Mutating a minibinder against a Helicobacter pylori glycoside hydrolase

The target is a glycoside hydrolase family protein from Helicobacter pylori, possibly a single domain of it. The site is a mostly helical surface where hydrophobic side chains lie beside charged ones.

Target sequence: MLCLSRLILAASFLIVDSEGFSPSIYTDYTDKTGHPTIGYGYNLSVYSYESKRITKPQAYGLLTDILKENHKALLSYGWYKNLDAMRRMVILDLSYNLGLSGLFKFKQFIKGYRG

Starting 80-residue binder: MKKEIRILKKLINALFLLAKKGDGDEDDEKDMKTAEKFLKEIEKLSKTKKFSEALKIVFKKYEKKLSKKGLEQFKFILSL

This is the structural model for those sequences.
Amino acid sequence: MLCLSRLILAASFLIVDSEGFSPSIYTDYTDKTGHPTIGYGYNLSVYSYESKRITKPQAYGLLTDILKENHKALLSYGWYKNLDAMRRMVILDLSYNLGLSGLFKFKQFIKGYRG
Amino acid sequence: MKKEIRILKKLINALFLLAKKGDGDEDDEKDMKTAEKFLKEIEKLSKTKKFSEALKIVFKKYEKKLSKKGLEQFKFILSL
């Protein structure tokens, strides 16, 4: 309980600090074609949000909900479960930006390096 | 291909940001400069080589230029 709250809080702080806040939809050109984004780096190509406007409390709520859900799903995997807190935070940050599916696709690309 | 480089950059930035707790030291600054060179060379080499081959070549070139802490972060990324 306490460790989960600290992990989610730390990961959310990392994302808030790195992404910044947008109250309206903008195009994030991290990808070649860009993707629509709102709030704290909330990727509308991955996640749904039906309004064109968002407040900081709403954006923070979406962020923490996704981090909690992703953490819960990732705990079923030994490679994540055995990570220290810092590396769990980094994986959660990546999972938020890419979605869980995107995280595992990237993991497959890195696996190709080893194989 | 460009997507993988951007994800890699995000991973490196996040890991090195977290590793810089408090004041940055000489190893942190050196590692960030090495990481920047690493990413530039990956981007350049990946234009003509598969991402996995570019990563192997460039990591081998830079692994000994990283501090112990920086190398551990790169090894974590490559163990995904």

All structures and changes in binding are computed predictions, with no measurement to confirm them. Each step mutates the baseline, the best binder so far, and its mutations carry forward only if the variant becomes the new baseline.

1. Arg6Phe, Lys10Asn and Leu18Phe alter helix 1, where Arg6 hydrogen-bonds to the backbone of target Thr30 and Asp31, Lys10 forms a salt bridge with target Asp93, and Leu18 rests on target Met86 and Met89. The variant is predicted to bind more weakly. Phe18 adds target Leu14 and Val90, but the hydrogen bonds and salt bridge disappear, which probably outweighs that gain.

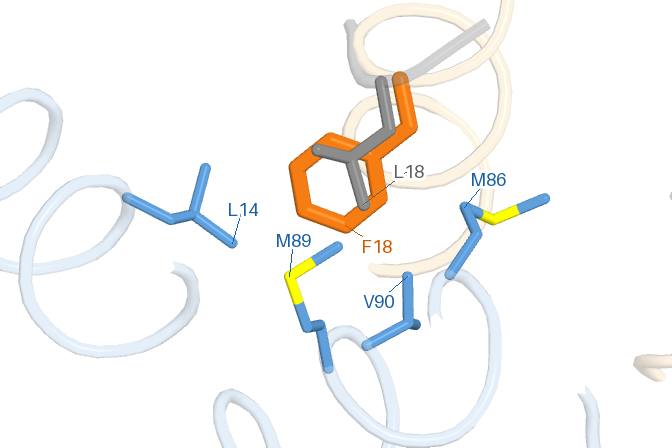
Leu18Phe beside target Leu14, Met86, Met89 and Val90, with the old side chain gray, the new one orange and target residues blue. Throughout, dashed lines are the polar contacts of just the one model drawn; the discussion ignores those that don't recur across predictions.

2. Ile5Trp and Tyr62Phe change residues without steady target contacts, while Leu11Phe changes one lying against target Leu94 and Phe106. Predicted binding is far weaker. No reliable pose emerges, so crowding by the larger rings is only a possibility.

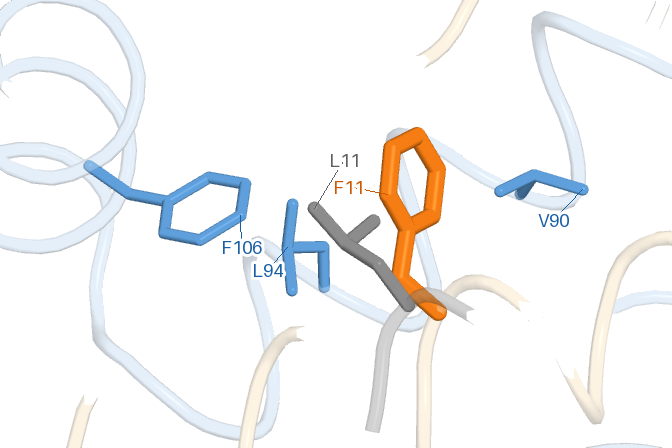
Leu11Phe with target Val90, Leu94 and Phe106.

3. Gln73Asp and Phe76His alter helix 4, where Gln73 hydrogen-bonds to target Arg87 and Phe76 nestles among target Leu83, Arg87 and Ile91. This design is predicted to bind much more weakly. Its placement is uncertain, but histidine may be too polar for that largely hydrophobic patch.

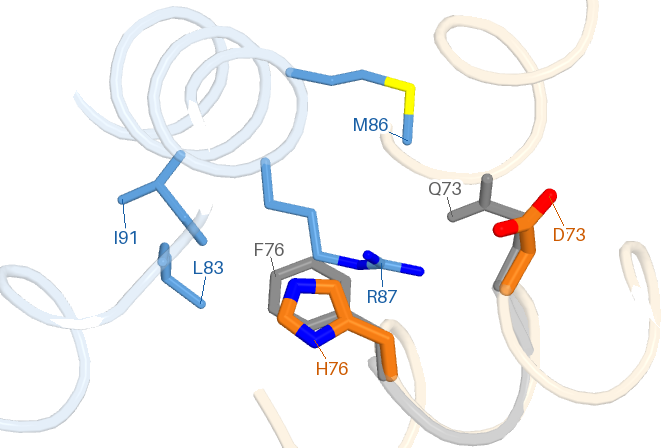
Gln73Asp and Phe76His, overlaid on the baseline pose, with target Leu83, Arg87 and Ile91.

4. Ile7Ala shortens a side chain touching target Leu94, Leu98 and Phe106, and Phe76Val removes the ring beside target Leu83, Arg87 and Ile91. Far weaker binding is predicted, with no dependable pose. Shrinking both residues plausibly leaves two hydrophobic patches poorly covered.

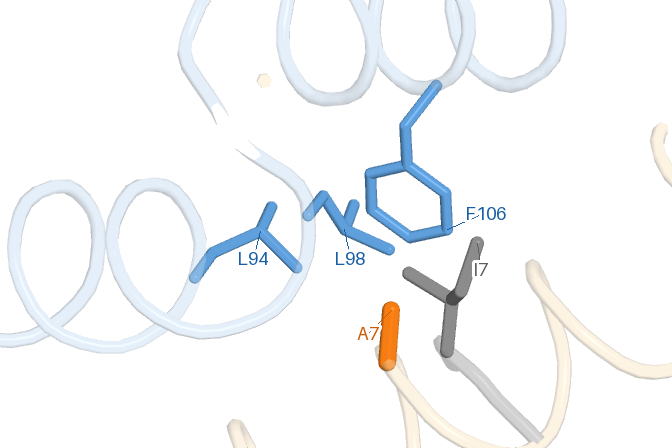
Ile7Ala with target Leu94, Leu98 and Phe106.

5. Lys2Gly removes a like charge near target Lys32, and Ile7Val trims the residue facing target Leu94, Leu98 and Phe106. The variant is predicted to bind more weakly. Val7 keeps those partners and Gly2 grazes target Thr30, so the contacts explain little; glycine may destabilize the helix.

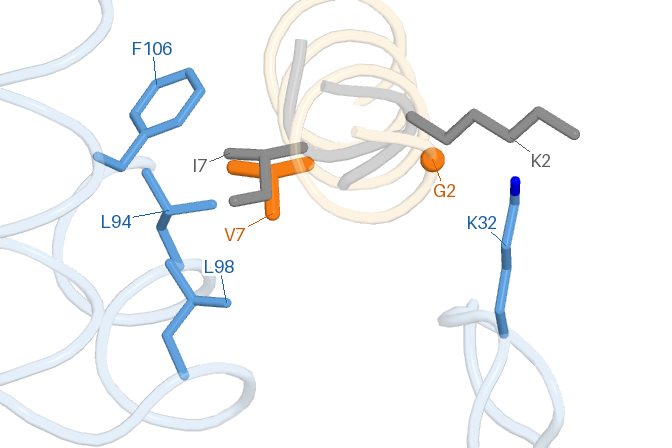
Lys2Gly and Ile7Val with target Lys32, Leu94, Leu98 and Phe106.

6. Leu55Tyr, Phe59Met and Leu78His surround target Tyr113, which both leucines contact and Phe59 only brushes; Leu78 also makes a backbone hydrogen bond to target Arg114. Predicted binding weakens sharply, and the pose is unresolved. More polar side chains may disturb the packing of binder helices 3 and 4.

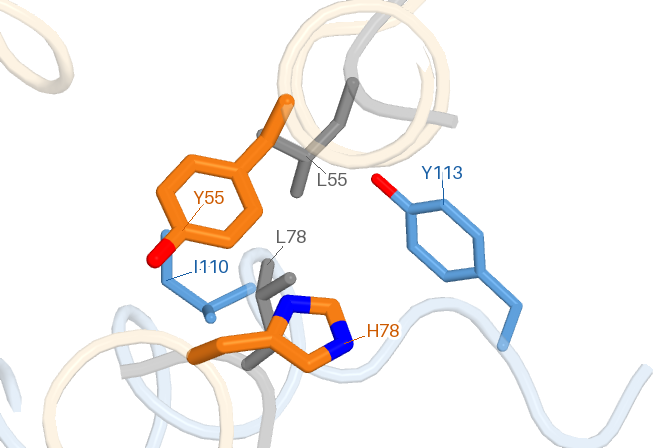
Leu55Tyr and Leu78His near target Ile110 and Tyr113.

7. Glu4Met changes a residue resting on target Phe109, and Lys10Arg changes the partner of target Asp93 and Asn97. The variant is predicted to bind more tightly and becomes the baseline. Met4 adds target Phe106, while Arg10 keeps the old partners, touches target Leu94 and forms a further salt bridge with target Glu19. Binder Leu55 gains target Ile110, although some contacts with target Tyr113 and Arg114 go. Methionine likely suits the aromatic patch, and arginine's broad charged group can span both acids, but their contributions are not separated.

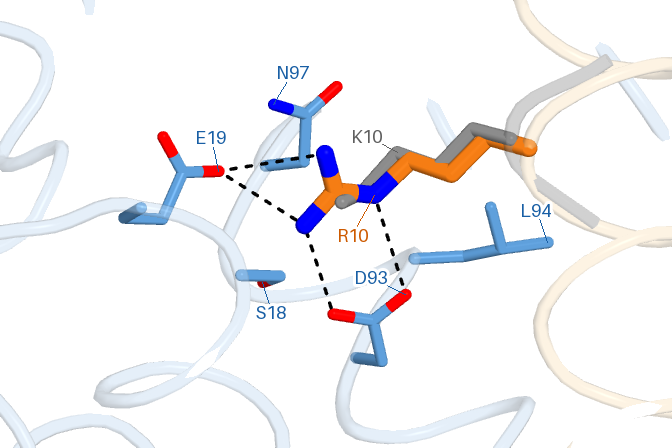
Lys10Arg with target Glu19, Asp93, Leu94 and Asn97.

8. Ala14Ser, Leu55Phe and Leu80Val affect, respectively, contacts with target Val90 and Ile110 and a backbone hydrogen bond to target Lys107. Binding is predicted to be much weaker. Without a trustworthy pose the cause is unclear, though serine's hydroxyl may sit poorly against valine.

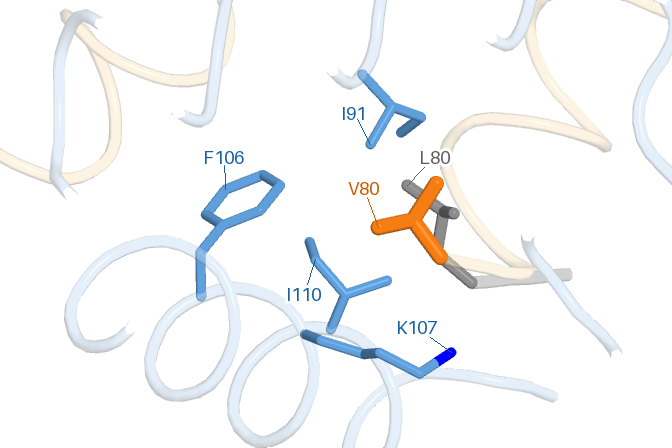
Leu80Val with target Ile91, Phe106, Lys107 and Ile110.

9. Leu11Glu replaces the leucine against target Leu94 and Phe106, and Leu17Tyr replaces one that skims target Leu14. The design is predicted to bind far more weakly and cannot be placed reliably. Burying a negative charge among hydrophobic residues, near target Asp93, is a likely penalty.

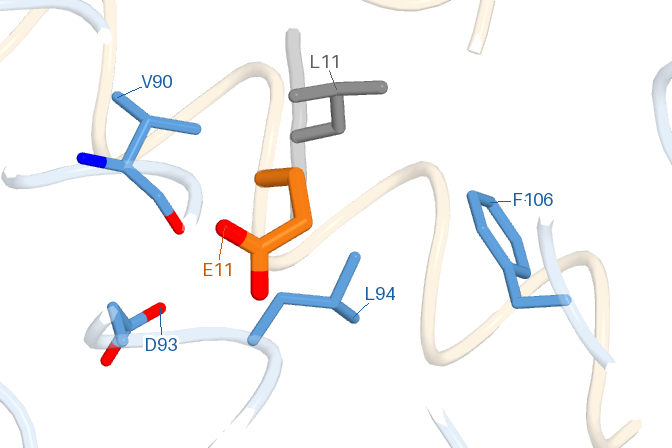
Leu11Glu with target Val90, Asp93, Leu94 and Phe106.

10. Leu8Ala and Leu78Ala shorten residues that only graze target Phe106 and Ile110, respectively. Much weaker binding is predicted, with no settled pose. Such slight contacts hardly explain this; the leucines may instead support the binder's own fold.

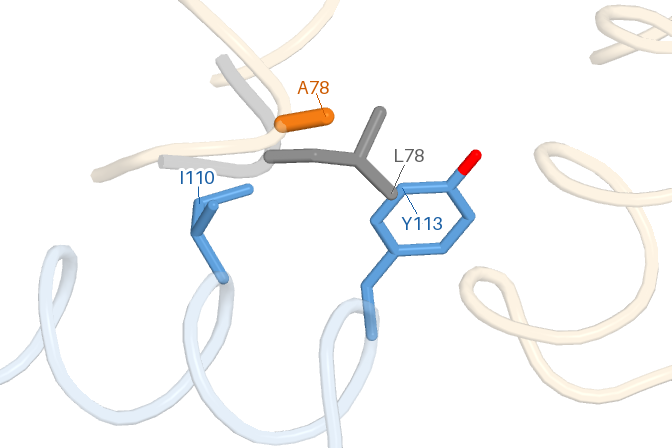
Leu78Ala near target Ile110 and Tyr113.

11. Phe51Trp enlarges the ring against target Phe109 and Ile110, and Leu80Glu changes the terminal residue, which has a backbone hydrogen bond to target Lys107. Predicted binding falls steeply, and the arrangement is uncertain. Tryptophan may be too bulky, or glutamate too polar for its surroundings.

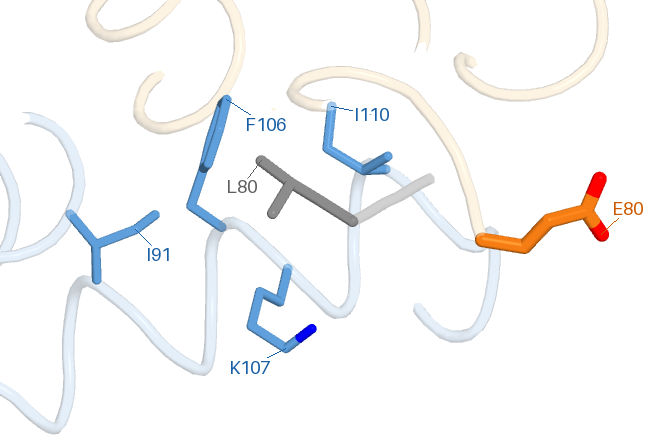
Leu80Glu, overlaid on the baseline pose, with target Ile91, Phe106, Lys107 and Ile110.

12. Leu8Gly removes a side chain lightly touching target Phe106, and Arg10Tyr replaces the partner of target Glu19 and Asp93. The variant is predicted to bind far more weakly, with no convincing pose. Tyrosine cannot form salt bridges and glycine tends to loosen helices, so both may contribute.

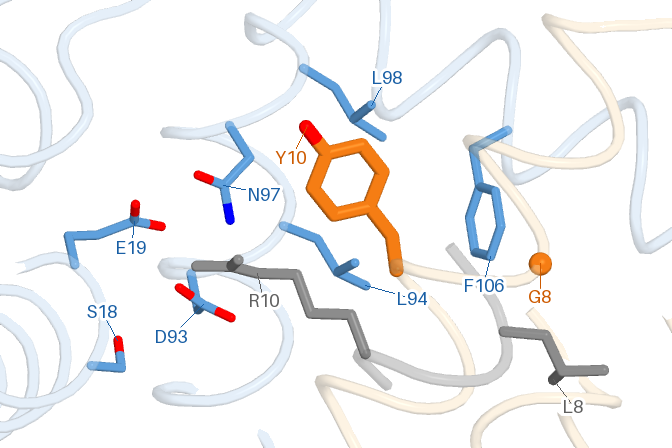
Leu8Gly and Arg10Tyr with target Glu19, Asp93, Leu94 and Phe106.

13. Arg10Lys restores the original residue where arginine bridges target Glu19 and Asp93, and Gln73Asp changes the hydrogen-bond partner of target Arg87. The prediction is much weaker binding. Lys10 keeps target Asp93 and Asn97 but loses Glu19 and Leu94. Asp73 forms a salt bridge with target Arg87, which apparently fails to compensate and may come with a cost of its own.

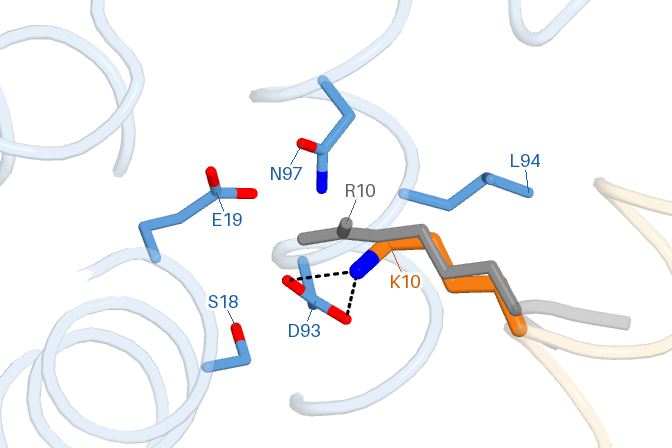
Arg10Lys with target Glu19, Asp93, Leu94 and Asn97.

14. Arg10Ile, Leu11Phe and Leu78Lys alter, in turn, the salt bridges to target Glu19 and Asp93, the packing against target Leu94 and Phe106, and a glancing contact with target Ile110. Predicted binding is far weaker, and no clear pose results. Losing the charge at position 10 is one plausible cause among several.

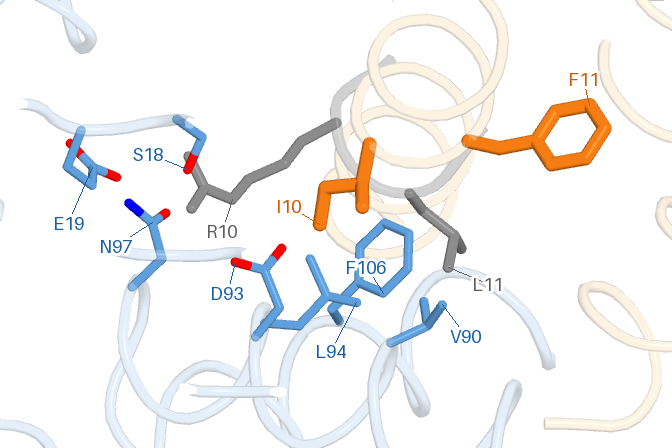
Arg10Ile and Leu11Phe, overlaid on the baseline pose, with target Glu19, Asp93, Leu94 and Phe106.

15. Phe51Val changes the ring on target Phe109 and Ile110, and Phe76Tyr the ring among target Leu83, Arg87 and Ile91. This variant is predicted to bind much more weakly. Val51 retains only target Phe109, and Tyr76 only target Arg87. Valine seems too short, and tyrosine's hydroxyl may keep its ring away from the hydrophobic patch.

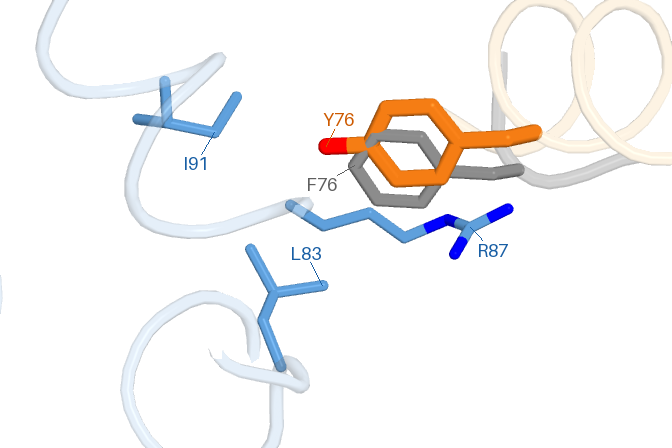
Phe76Tyr with target Leu83, Arg87 and Ile91.

16. Leu11Met, Gly22Tyr and Gln73Leu come together; Leu11 touches target Leu94 and Phe106, Gly22 has no steady partner, and Gln73 hydrogen-bonds to target Arg87. Tighter binding is predicted, and all three join the baseline. Met11 lies against target Val90 and Leu94, Tyr22 brushes target Met89, and Leu73 skims target Met86 and Arg87 without the hydrogen bond. Binder Leu80 gains packing against target Trp79, Phe106 and Lys107, while Leu55 loses target Ile110. Flexible methionine may help the surfaces settle together, though no mutation is tested alone.

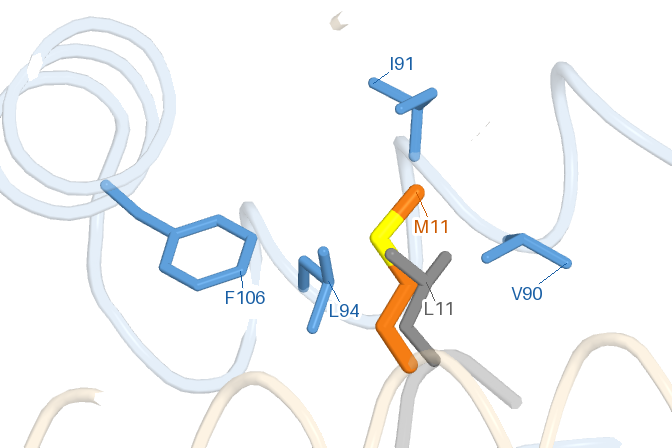
Leu11Met with target Val90, Ile91, Leu94 and Phe106.

17. Met4Glu and Arg10Thr change the partners of target Phe106 and Phe109 and of target Glu19 and Asp93, while Asp23Gly changes a loop residue without steady contacts. The design is predicted to bind far more weakly. Glu4 loses target Phe106, and Thr10 merely grazes target Asn97. The lost salt bridges and hydrophobic contact probably account for much of the drop.

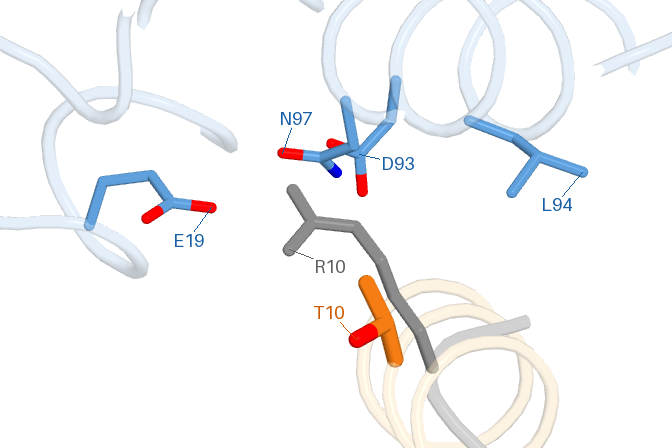
Arg10Thr with target Glu19, Asp93, Leu94 and Asn97.

18. Glu41Asp and Ile42Val shorten two helix 2 residues that have no lasting contact with the target. The variant is predicted to bind more tightly and becomes the baseline. Neither new residue engages the target, but binder Lys50 now touches target Gly112 and Gly115 and hydrogen-bonds to the Gly112 backbone. The effect is presumably indirect, perhaps a shift of the loop carrying Lys50.

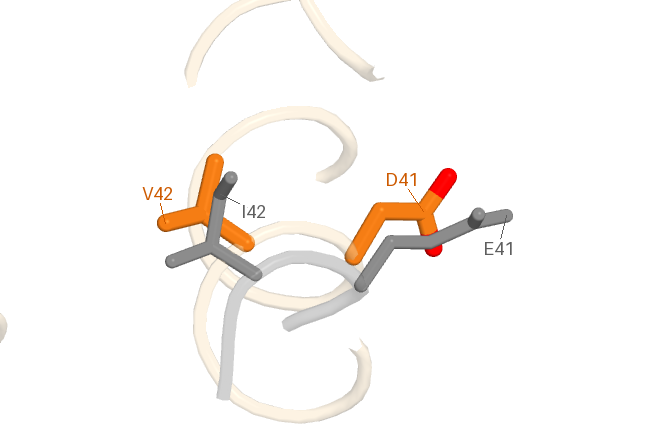
Glu41Asp and Ile42Val, with no target residue close enough to draw.

19. Arg10Thr, Leu18Glu and Phe76Tyr change, respectively, the residues meeting target Glu19 and Asp93, Met86 and Met89, and Leu83, Arg87 and Ile91. Far weaker binding is predicted, without a reliable pose. The likely reason is that the salt bridges go while polar groups enter two hydrophobic patches.

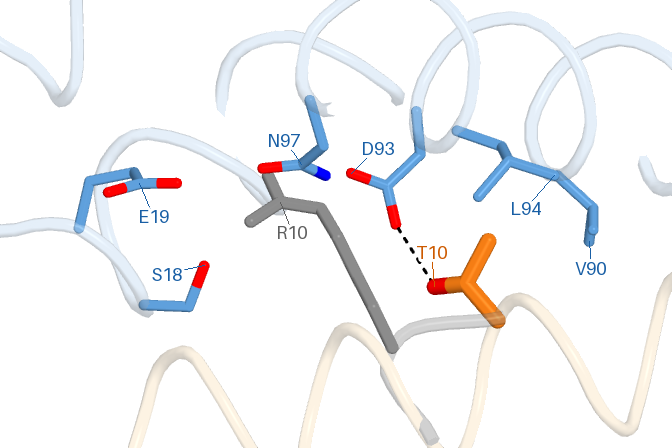
Arg10Thr with target Glu19, Val90, Asp93 and Asn97.

The best design overall comes from step 18 and is predicted to bind far more tightly than the start. It carries Glu4Met, Lys10Arg, Leu11Met, Gly22Tyr, Glu41Asp, Ile42Val and Gln73Leu.

Final sequence: MKKMIRILKRMINALFLLAKKYDGDEDDEKDMKTAEKFLKDVEKLSKTKKFSEALKIVFKKYEKKLSKKGLELFKFILSL

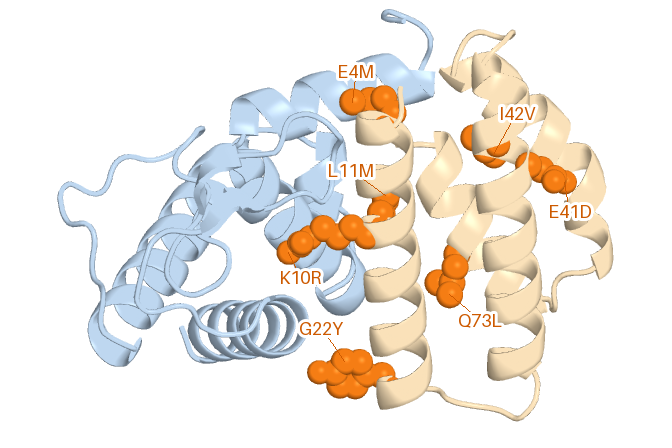
The final complex, with the target pale blue, the binder pale orange and side chains that differ from the start as orange spheres.

The predictions favor a hydrophobic binder face with a well-placed positive charge. That charge is arginine at position 10, which reaches both target Glu19 and Asp93, whereas lysine reaches only Asp93. Along the same helix they favor nonpolar side chains: Met4 against target Phe106 and Phe109, Ile7 against target Leu98 and Phe106, Met11 against target Leu94, Ala14 and Leu15 against target Val90, and Leu18 against target Met86 and Met89. Elsewhere, binder Phe51 covers target Phe106, Phe109 and Ile110, and binder Phe76 covers target Leu83, Arg87 and Ile91. Binder Lys50, Ser79 and Leu80 add hydrogen bonds involving backbone atoms.

The predictions disfavor designs that remove the charge at position 10, put polar groups at 11, 18 or 76, place a ring at 11 or aspartate at 73, or resize the side chains at 7 and 51. They also argue for keeping leucines 8 and 78, despite their slight contact with the target. Because every step combines mutations, each single-position preference remains an inference.